Side-chain swaps in a nanobody designed against a bacterial cytotoxin

The target was a bacterial cytotoxin, with the sequence MRVARDPQFIREFTALPKTMQERATQKLALFLENPRHPSLRVKKMEGRGNVWEARITRDYRFTFEIIGDLCKLRRIGTHDILKRP

The starting binder was a nanobody, numbered sequentially along its chain, with the sequence EVQLVESGGGLVQPGGSLRLSCTASGMIDSLFVMGWYRQAPGNQRELAATIFNSGSATYADSVKGRFTISRDKNTVYLQMNSLKPEDTAVYYCHLFRMGIYEDIRAYWGQGTQVTVSS

Computed backbone of the complex, before any changes:
């Protein structure tokens, strides 16, 4: 699986608190190696085609889309990103 | 390219200790995390411990209190104390890096066997 980042994901990641950047990096590393790990709570988003969400912490998550063997990271932030994932 | 060179595995009795080391070469300034994954026979590879550039560390529940990860620049160490037969696995050094405009990448060592047996 190849992974790429949308520019919006990059901006939102950089805007996270430093400690959350570390947590997100840890979860992204785990996601790359085992996207089915239970702690990630990966779910397909209803009504959004091929857009998915994964959990970083209780309050933080990221969204991604799967295009063949490419995983494109879309948003990262608090629960509010699910309004426009 | 990043290359990982690891050492320190071996055979030890229950209750014993081992220290693993891993040196990353070719690394440049970027956000990254290093750590150790392990894979027991018949199981999926699982995270054991991670450490960031800041020195912040995290551990799997199964090793917390017994394993200590530490870092000196681009060398990471895993001190494994109070070893149990359940810790028997191949241990892989792992580096995950993420630059501003580069693809996300993971790098793996070739693995070192740790066997805890009477």
């Amino acid at each position: 699986m190849r992974v790429a980042r949308d520019p919006q994901f990059i901006r939102e990641f950089t805007a996270l608190p430093k400690t959350m950047q570390e947590r997100a990096t840890q979860k992204l590393a785990l996601f790359l190696e085992n996207p089915r790990h239970p702690s990630l709570r990966v779910k397909k988003m209803e009504g959004r085609g091929n857009v998915w969400e994964a959990r970083i912490t209780r309050d933080y998550r990221f969204t991604f889309e799967i295009i063949g063997d490419l995983c494109k990271l879309r948003r990262i932030g608090t629960h509010d990103i699910l309004k426009r994932p | 390219e990043v290359q990982l060179v690891e050492s320190g595995g071996g055979l030890v009795q229950p209750g014993g200790s081992l220290r693993l080391s891993c040196t990353a070469s070719g690394m440049i300034d970027s956000l990254f995390v290093m750590g150790w994954y392990r894979q027991a026979p018949g199981n999926q590879r699982e995270l054991a411990a991670t450490i960031f550039n800041s020195g912040s560390a995290t551990y799997a529940d199964s090793v917390k209190g017994r394993f200590t990860i530490s870092r000196d620049k681009n060398t990471v160490y895993l001190q494994m104390n109070s070893l149990k037969p359940e810790d028997t696995a191949v241990y892989y050094c792992h580096l995950f890096r993420m630059g501003i405009y580069e693809d996300i990448r993971a790098y793996w060592g070739q693995g070192t066997q740790v066997t805890v047996s009477s």

All structures and binding outcomes described here came from computational prediction rather than measurement.

After the swaps T50H/A106W, the predicted affinity for the target was lower than that of the starting design, which remained the parent. In CDR2 of the binder, T50 had hydrogen-bonded to target Q26, while A106 in CDR3 had only grazed target L32 and E33. The mutant could not be placed reliably on the target. Either larger side chain may have crowded the interface.

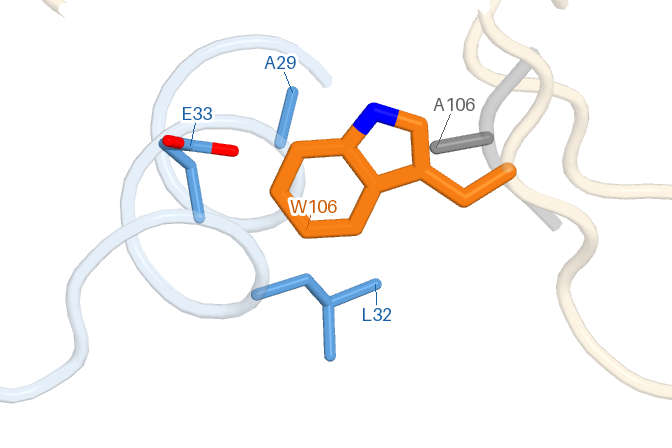
Binder swap A106W, with the old side chain in gray, the new one in orange, and target A29, L32 and E33 in blue. Here and below, any dashes link polar atoms that lie close in one sampled model; the description keeps to bonds found in a majority of the models.

With F96K installed, the nanobody was predicted to be a far inferior binder. F96 in CDR3 had rested against target T25, L28, A29 and L32, a largely nonpolar helical patch, and no credible complex emerged with lysine. Exchanging an aromatic ring for a charged, flexible chain probably removed packing and made burial costly.

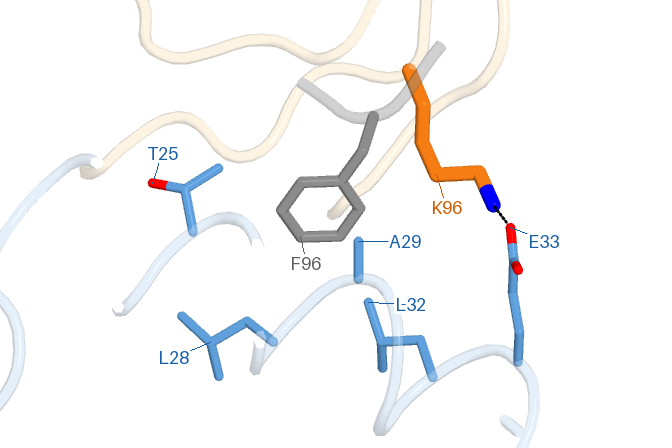
Binder swap F96K beside target T25, L28, A29, L32 and E33.

The predicted outcome of F52L/I100P/E102G was a gain of affinity, and this mutant became the parent. In CDR2, F52 had lain against target E22 and T25, whereas L52 met E22 and Q26. In CDR3, P100 skimmed target R5 as isoleucine had, and G102 kept the backbone hydrogen bond to R5, which required no glutamate side chain. Binder L31 gained contact with target Q21, and binder V33 with target T25 and Q26, although binder S54 and T58 lost their respective hydrogen bonds to target E22 and Q26. The smaller leucine may have let CDR1 settle closer, but no swap could be credited alone.

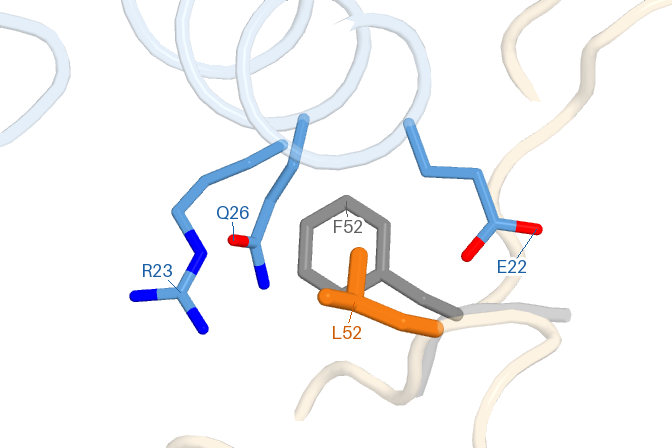
Binder swap F52L near target E22, R23 and Q26, with the old binder laid onto the new pose.

Owing to L31R/H94S, the modelled complex weakened greatly. L31 in CDR1 had nestled against target F13, Q21 and E22, whereas R31 lay against target K18, bringing positive charges together. Binder H94 had brushed target A29 and E33, and serine made no lasting contact. The binder shifted, and its Y37, L52 and F96 lost contact with target E33, Q26 and T25, respectively, while other contacts formed. Charge repulsion and lost nonpolar packing were plausible causes, although H94S may have contributed.

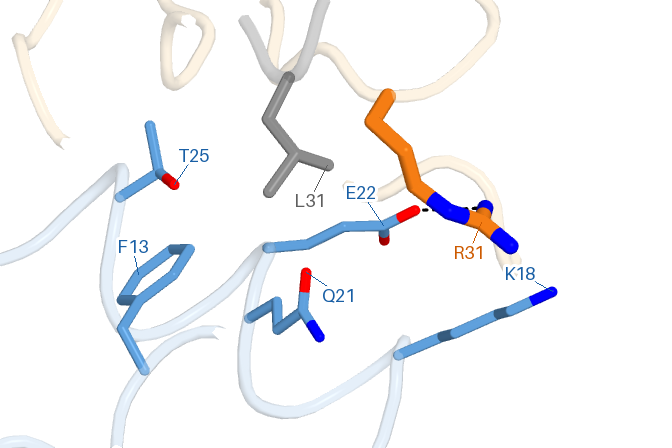
Binder swap L31R among target F13, K18, Q21, E22 and T25.

Bearing V33I/F96L, the binder was expected to bind much less strongly. V33 in CDR1 had touched target T25 and Q26, next to the patch covered by binder F96, and the mutant had no dependable binding mode. Both swaps preserved nonpolar character, suggesting that shape also mattered along this helix.

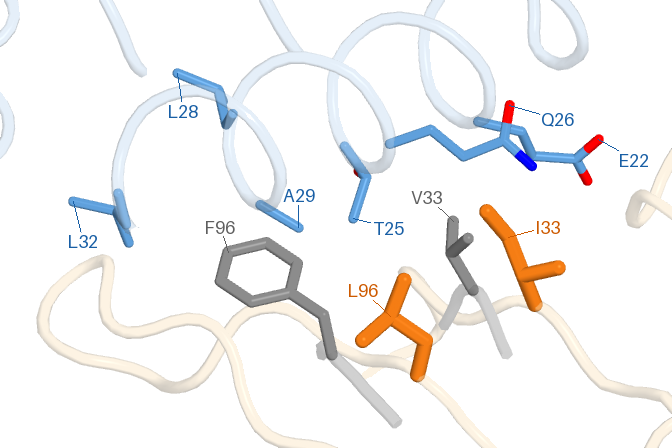
Binder swaps F96L and V33I with target E22, T25, Q26, L28, A29 and L32.

After V33Y/M98Q, the computed affinity was far lower. M98 in CDR3 had reached target R5, F13, T25 and L28, close to where binder V33 sat. The mutant's position was too uncertain to assign contacts. Tyrosine may have been too large for the valine site, and glutamine too polar for the surface formed by target F13 and L28.

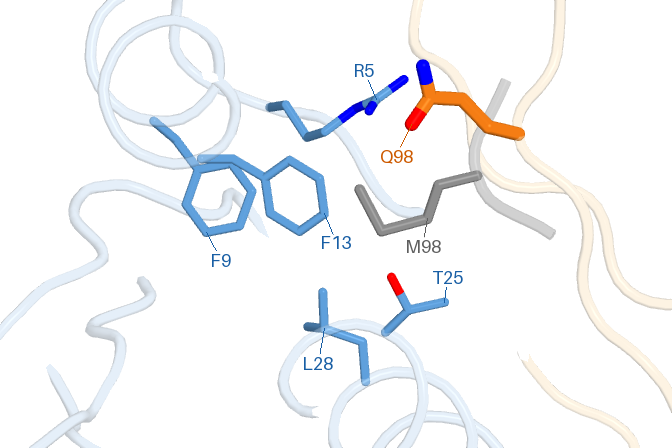
Binder swap M98Q near target R5, F9, F13, T25 and L28, with the mutant laid onto the parent's pose.

With V33G/S56N in place, the design was a much poorer binder in the prediction. Glycine removed the side chain that had met target T25 and Q26, whereas S56 in CDR2 had made only glancing contact with target R23. No convincing complex was found. Loss of the valine seemed the likelier cause, though the swaps were not separated.

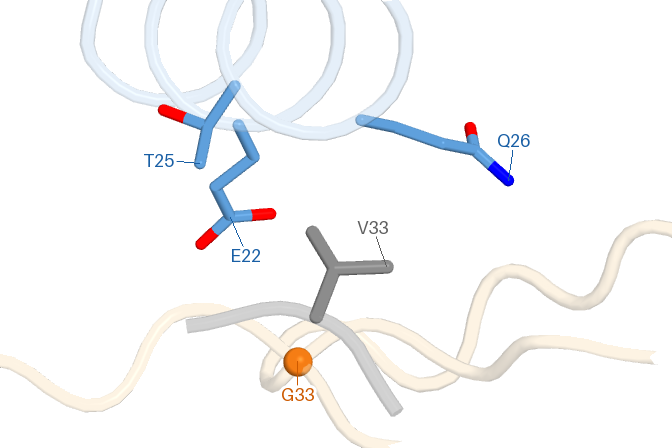
Binder swap V33G facing target E22, T25 and Q26.

For L31R/V33I, the predicted outcome was a large loss of affinity. These two CDR1 positions had together covered target F13, Q21, E22, T25 and Q26, and the mutant could not be positioned with confidence. Both mutants containing R31 had thus fared badly, consistent with a positive charge being unwelcome near target K18, but each carried a second swap.

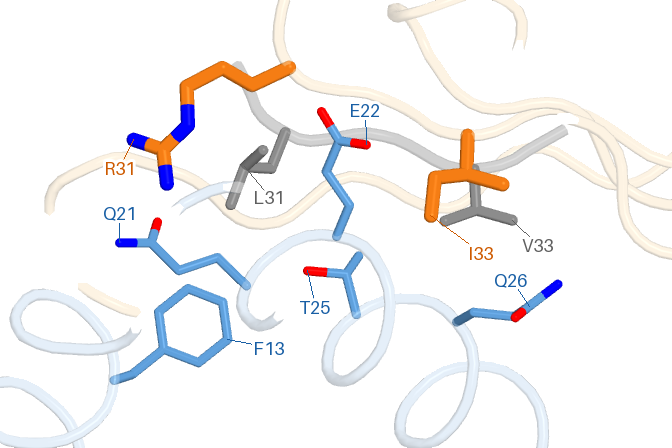
Binder swaps V33I and L31R with target F13, Q21, E22, T25 and Q26.

Owing to V33I alone, the predicted complex weakened. Isoleucine still lay against target T25 and Q26, but binder T50 lost its packing against target Q26, and binder T58 gained a hydrogen bond to that residue. The extra methylene group may have disturbed a close fit. The penalty was smaller than when F96L or L31R accompanied V33I, implying that each had added harm of its own.

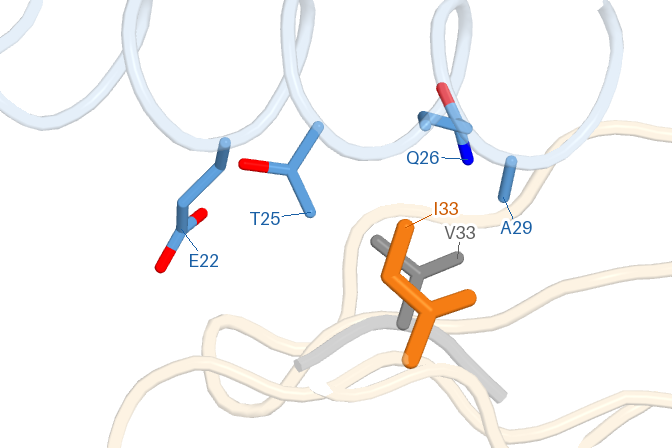
Binder swap V33I beside target E22, T25, Q26 and A29.

Carrying T50W/L52Y, the nanobody was predicted to bind far less strongly. Both CDR2 residues had leaned on target Q26, with L52 also reaching target E22. The mutant yielded no trustworthy arrangement, perhaps because two aromatic side chains exceeded the room available around that glutamine.

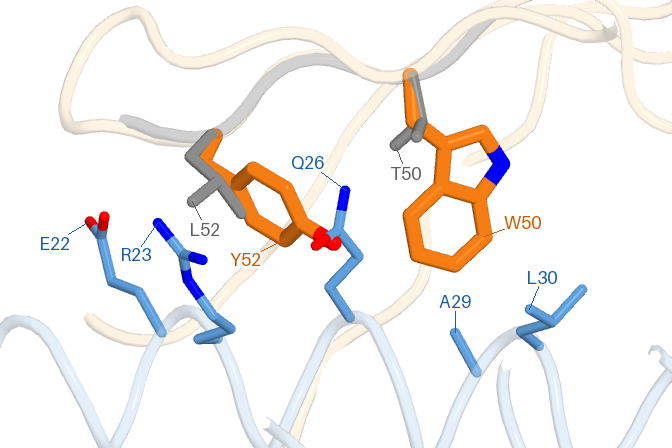
Binder swaps L52Y and T50W near target E22, R23, Q26, A29 and L30, with the mutant laid onto the parent's pose.

After S54G/Y101D, the modelled affinity was lower. Before and after the swaps, position 54 in CDR2 only grazed target E22, as position 101 in CDR3 did target R5, so the aspartate formed no evident salt bridge. Their binder neighbours N53 and G102, however, lost backbone hydrogen bonds to target E22 and R5, respectively. The swaps may have acted by altering loop conformation.

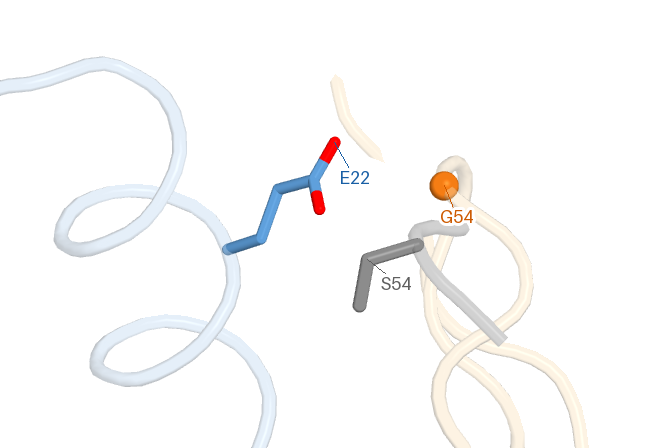
Binder swap S54G next to target E22.

With T50L/F96Q installed, the mutant was expected to be a far inferior binder. Leucine replaced the small threonine beside target Q26, and glutamine replaced the ring covering target T25, L28, A29 and L32. No reliable complex resulted. A polar amide was probably a poor match for that patch, although the share due to T50L was unknown.

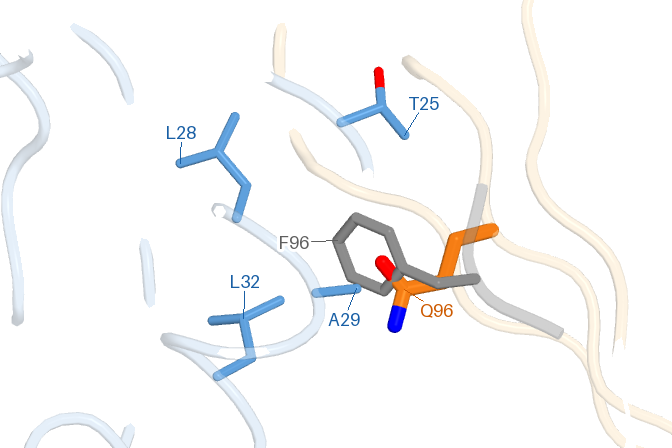
Binder swap F96Q against target T25, L28, A29 and L32.

The prediction for G99I was a gain of affinity, and the swap was carried forward. This CDR3 position kept its backbone hydrogen bond to target R5. Binder P100 gained a backbone hydrogen bond to the same arginine, binder Y101 came to rest on target I10, and binder T58 regained its hydrogen bond to target Q26. In exchange, binder T50 lost packing against target Q26 and binder N53 lost hydrogen bonding to target E22. Since the isoleucine side chain made no contact of its own with the target, it may have helped by restricting a flexible loop to a favorable shape.

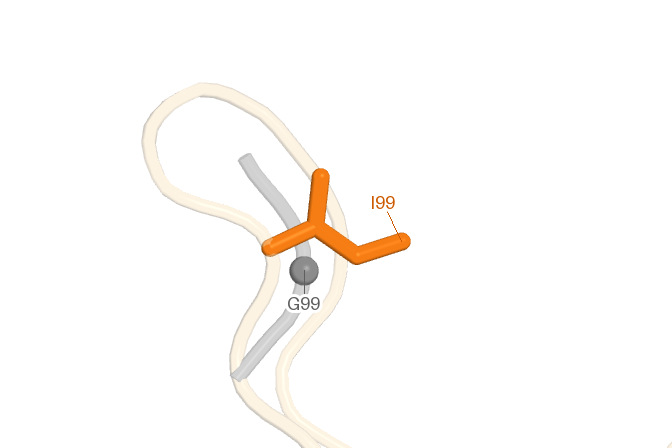
Binder swap G99I, with no target residue close enough to be drawn.

Owing to V33I, now made in the parent containing I99, the computed complex weakened again. Valine had contacted target T25 and Q26, whereas isoleucine retained only T25. The same result in two backgrounds supported the inference that this site had little room to spare.

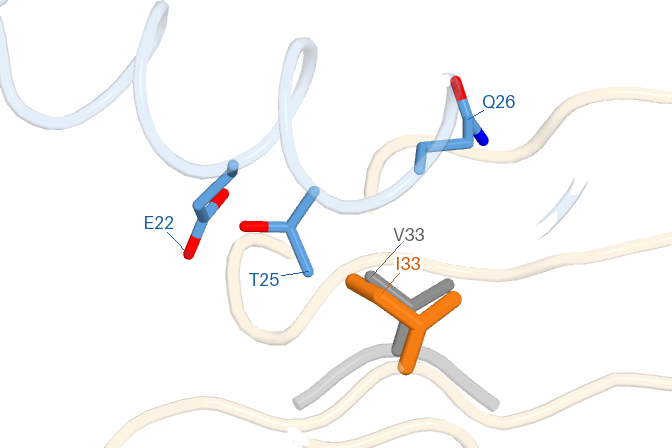
Binder swap V33I with target E22, T25 and Q26.

Bearing F32Y/R105S, the binder was predicted to bind more strongly, and it became the parent. Neither position 32 in CDR1 nor position 105 in CDR3 made persistent contact with the target, before or after. The contacts therefore did not explain the gain, nor could it be assigned to either swap.

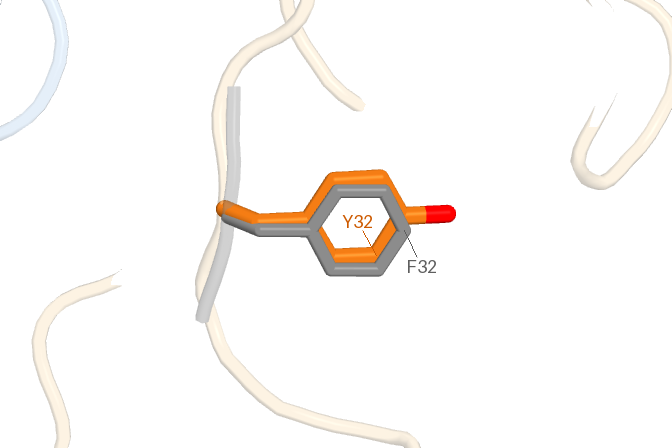
Binder swap F32Y, with no target residue near enough to appear.

After F96S, the expected affinity was far lower. The small, polar serine presumably could not cover target T25, L28, A29 and L32 as phenylalanine had, and the mutant found no well-defined placement. Because serine is uncharged, the result suggested that losing the ring was damaging even without the charge introduced by F96K.

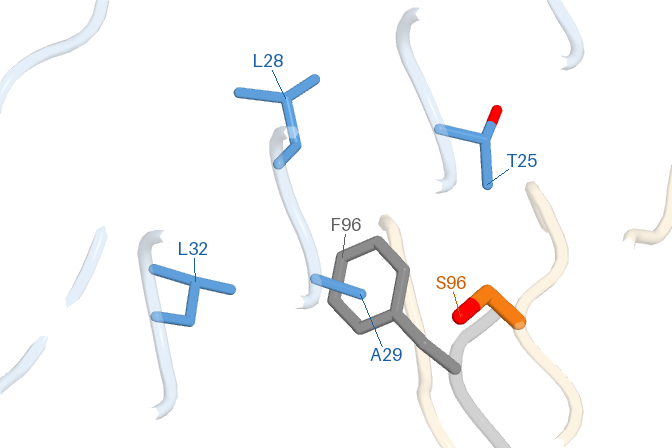
Binder swap F96S facing target T25, L28, A29 and L32.

With N53Y installed, the nanobody was a roughly equivalent binder in the prediction, and the parent was retained. Asparagine and tyrosine alike made only marginal contact with target E22. This CDR2 position apparently lay at the rim, where a ring could be accommodated without benefit.

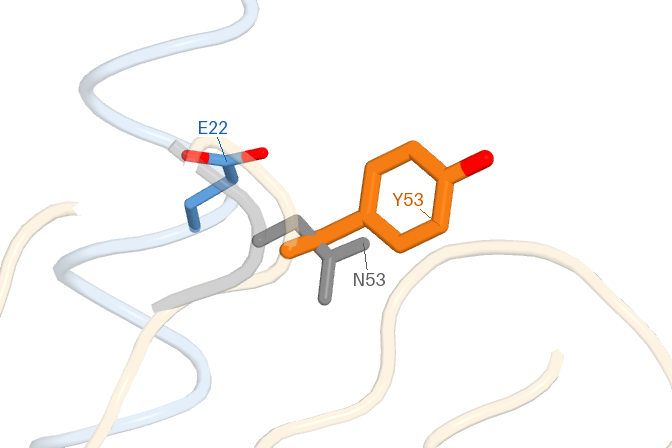
Binder swap N53Y near target E22.

The predicted outcome of V33I/T58N was a large loss of affinity. I33 still met target T25 and Q26, but N58 in CDR2 merely lay against Q26, without the hydrogen bond that threonine had made. Binder L52 also lost contact with target Q26, and binder S54 lost a backbone hydrogen bond to target E22. The loss exceeded that from V33I alone in earlier parents, suggesting an additional cost from T58N.

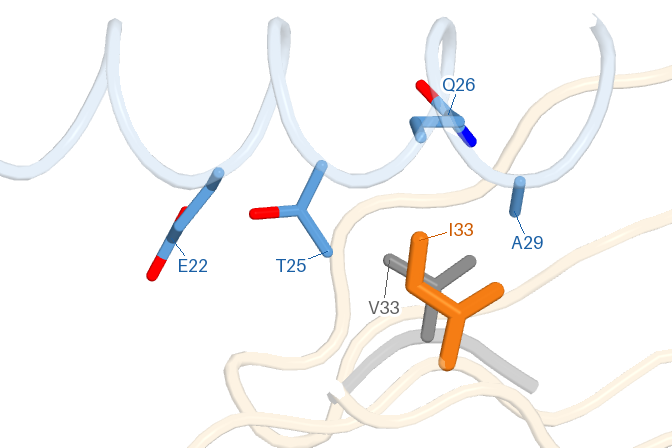
Binder swap V33I among target E22, T25, Q26 and A29.

The best design overall carried F32Y/F52L/G99I/I100P/E102G/R105S. It was predicted to bind far better than the starting nanobody, although its modelled interface was only moderately certain. Its sequence was EVQLVESGGGLVQPGGSLRLSCTASGMIDSLYVMGWYRQAPGNQRELAATILNSGSATYADSVKGRFTISRDKNTVYLQMNSLKPEDTAVYYCHLFRMIPYGDISAYWGQGTQVTVSS

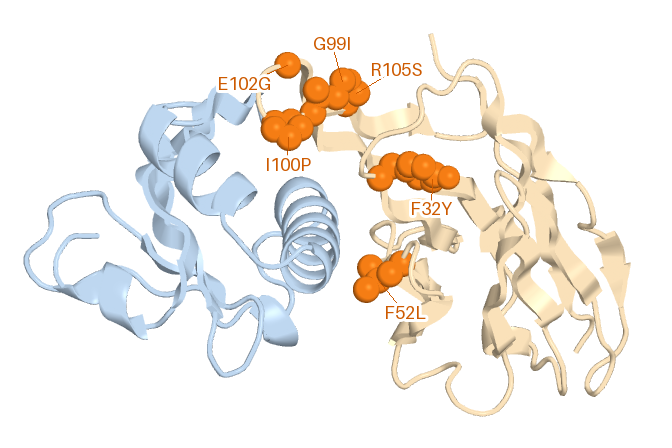
The whole final complex, with the target in pale blue, the binder in pale orange, and side chains that differ from the start as orange spheres.

Taken together, the predictions favored a binder that covered the target's helical face with closely fitting nonpolar side chains. The clearest preferences were for phenylalanine at binder position 96, over target T25, L28, A29 and L32, and valine at position 33, against target T25 and Q26. Evidence from combined swaps also supported keeping binder L31 and M98 against target F13, and surrounding target Q26 with the binder's modestly sized T50 and L52 and hydrogen-bonding T58. In the framework, Y37 and W108 met target E33 and L47 met target L30, but these were never varied.

At the target's strand, the predictions favored a CDR3 loop offering backbone hydrogen bonds to target R5 from I99, P100 and G102, with isoleucine preferred to glycine at 99. Binder Y101 on target I10 and binder I104 on target V3 and R5 completed this region. The predictions argued against polar, charged or smaller replacements for binder F96 and against enlarging V33 even slightly. Less certainly, since these swaps came in pairs, they also disfavored glycine at binder position 33, positive charge at 31, bulky residues at 50, asparagine at 58 and glutamine at 98.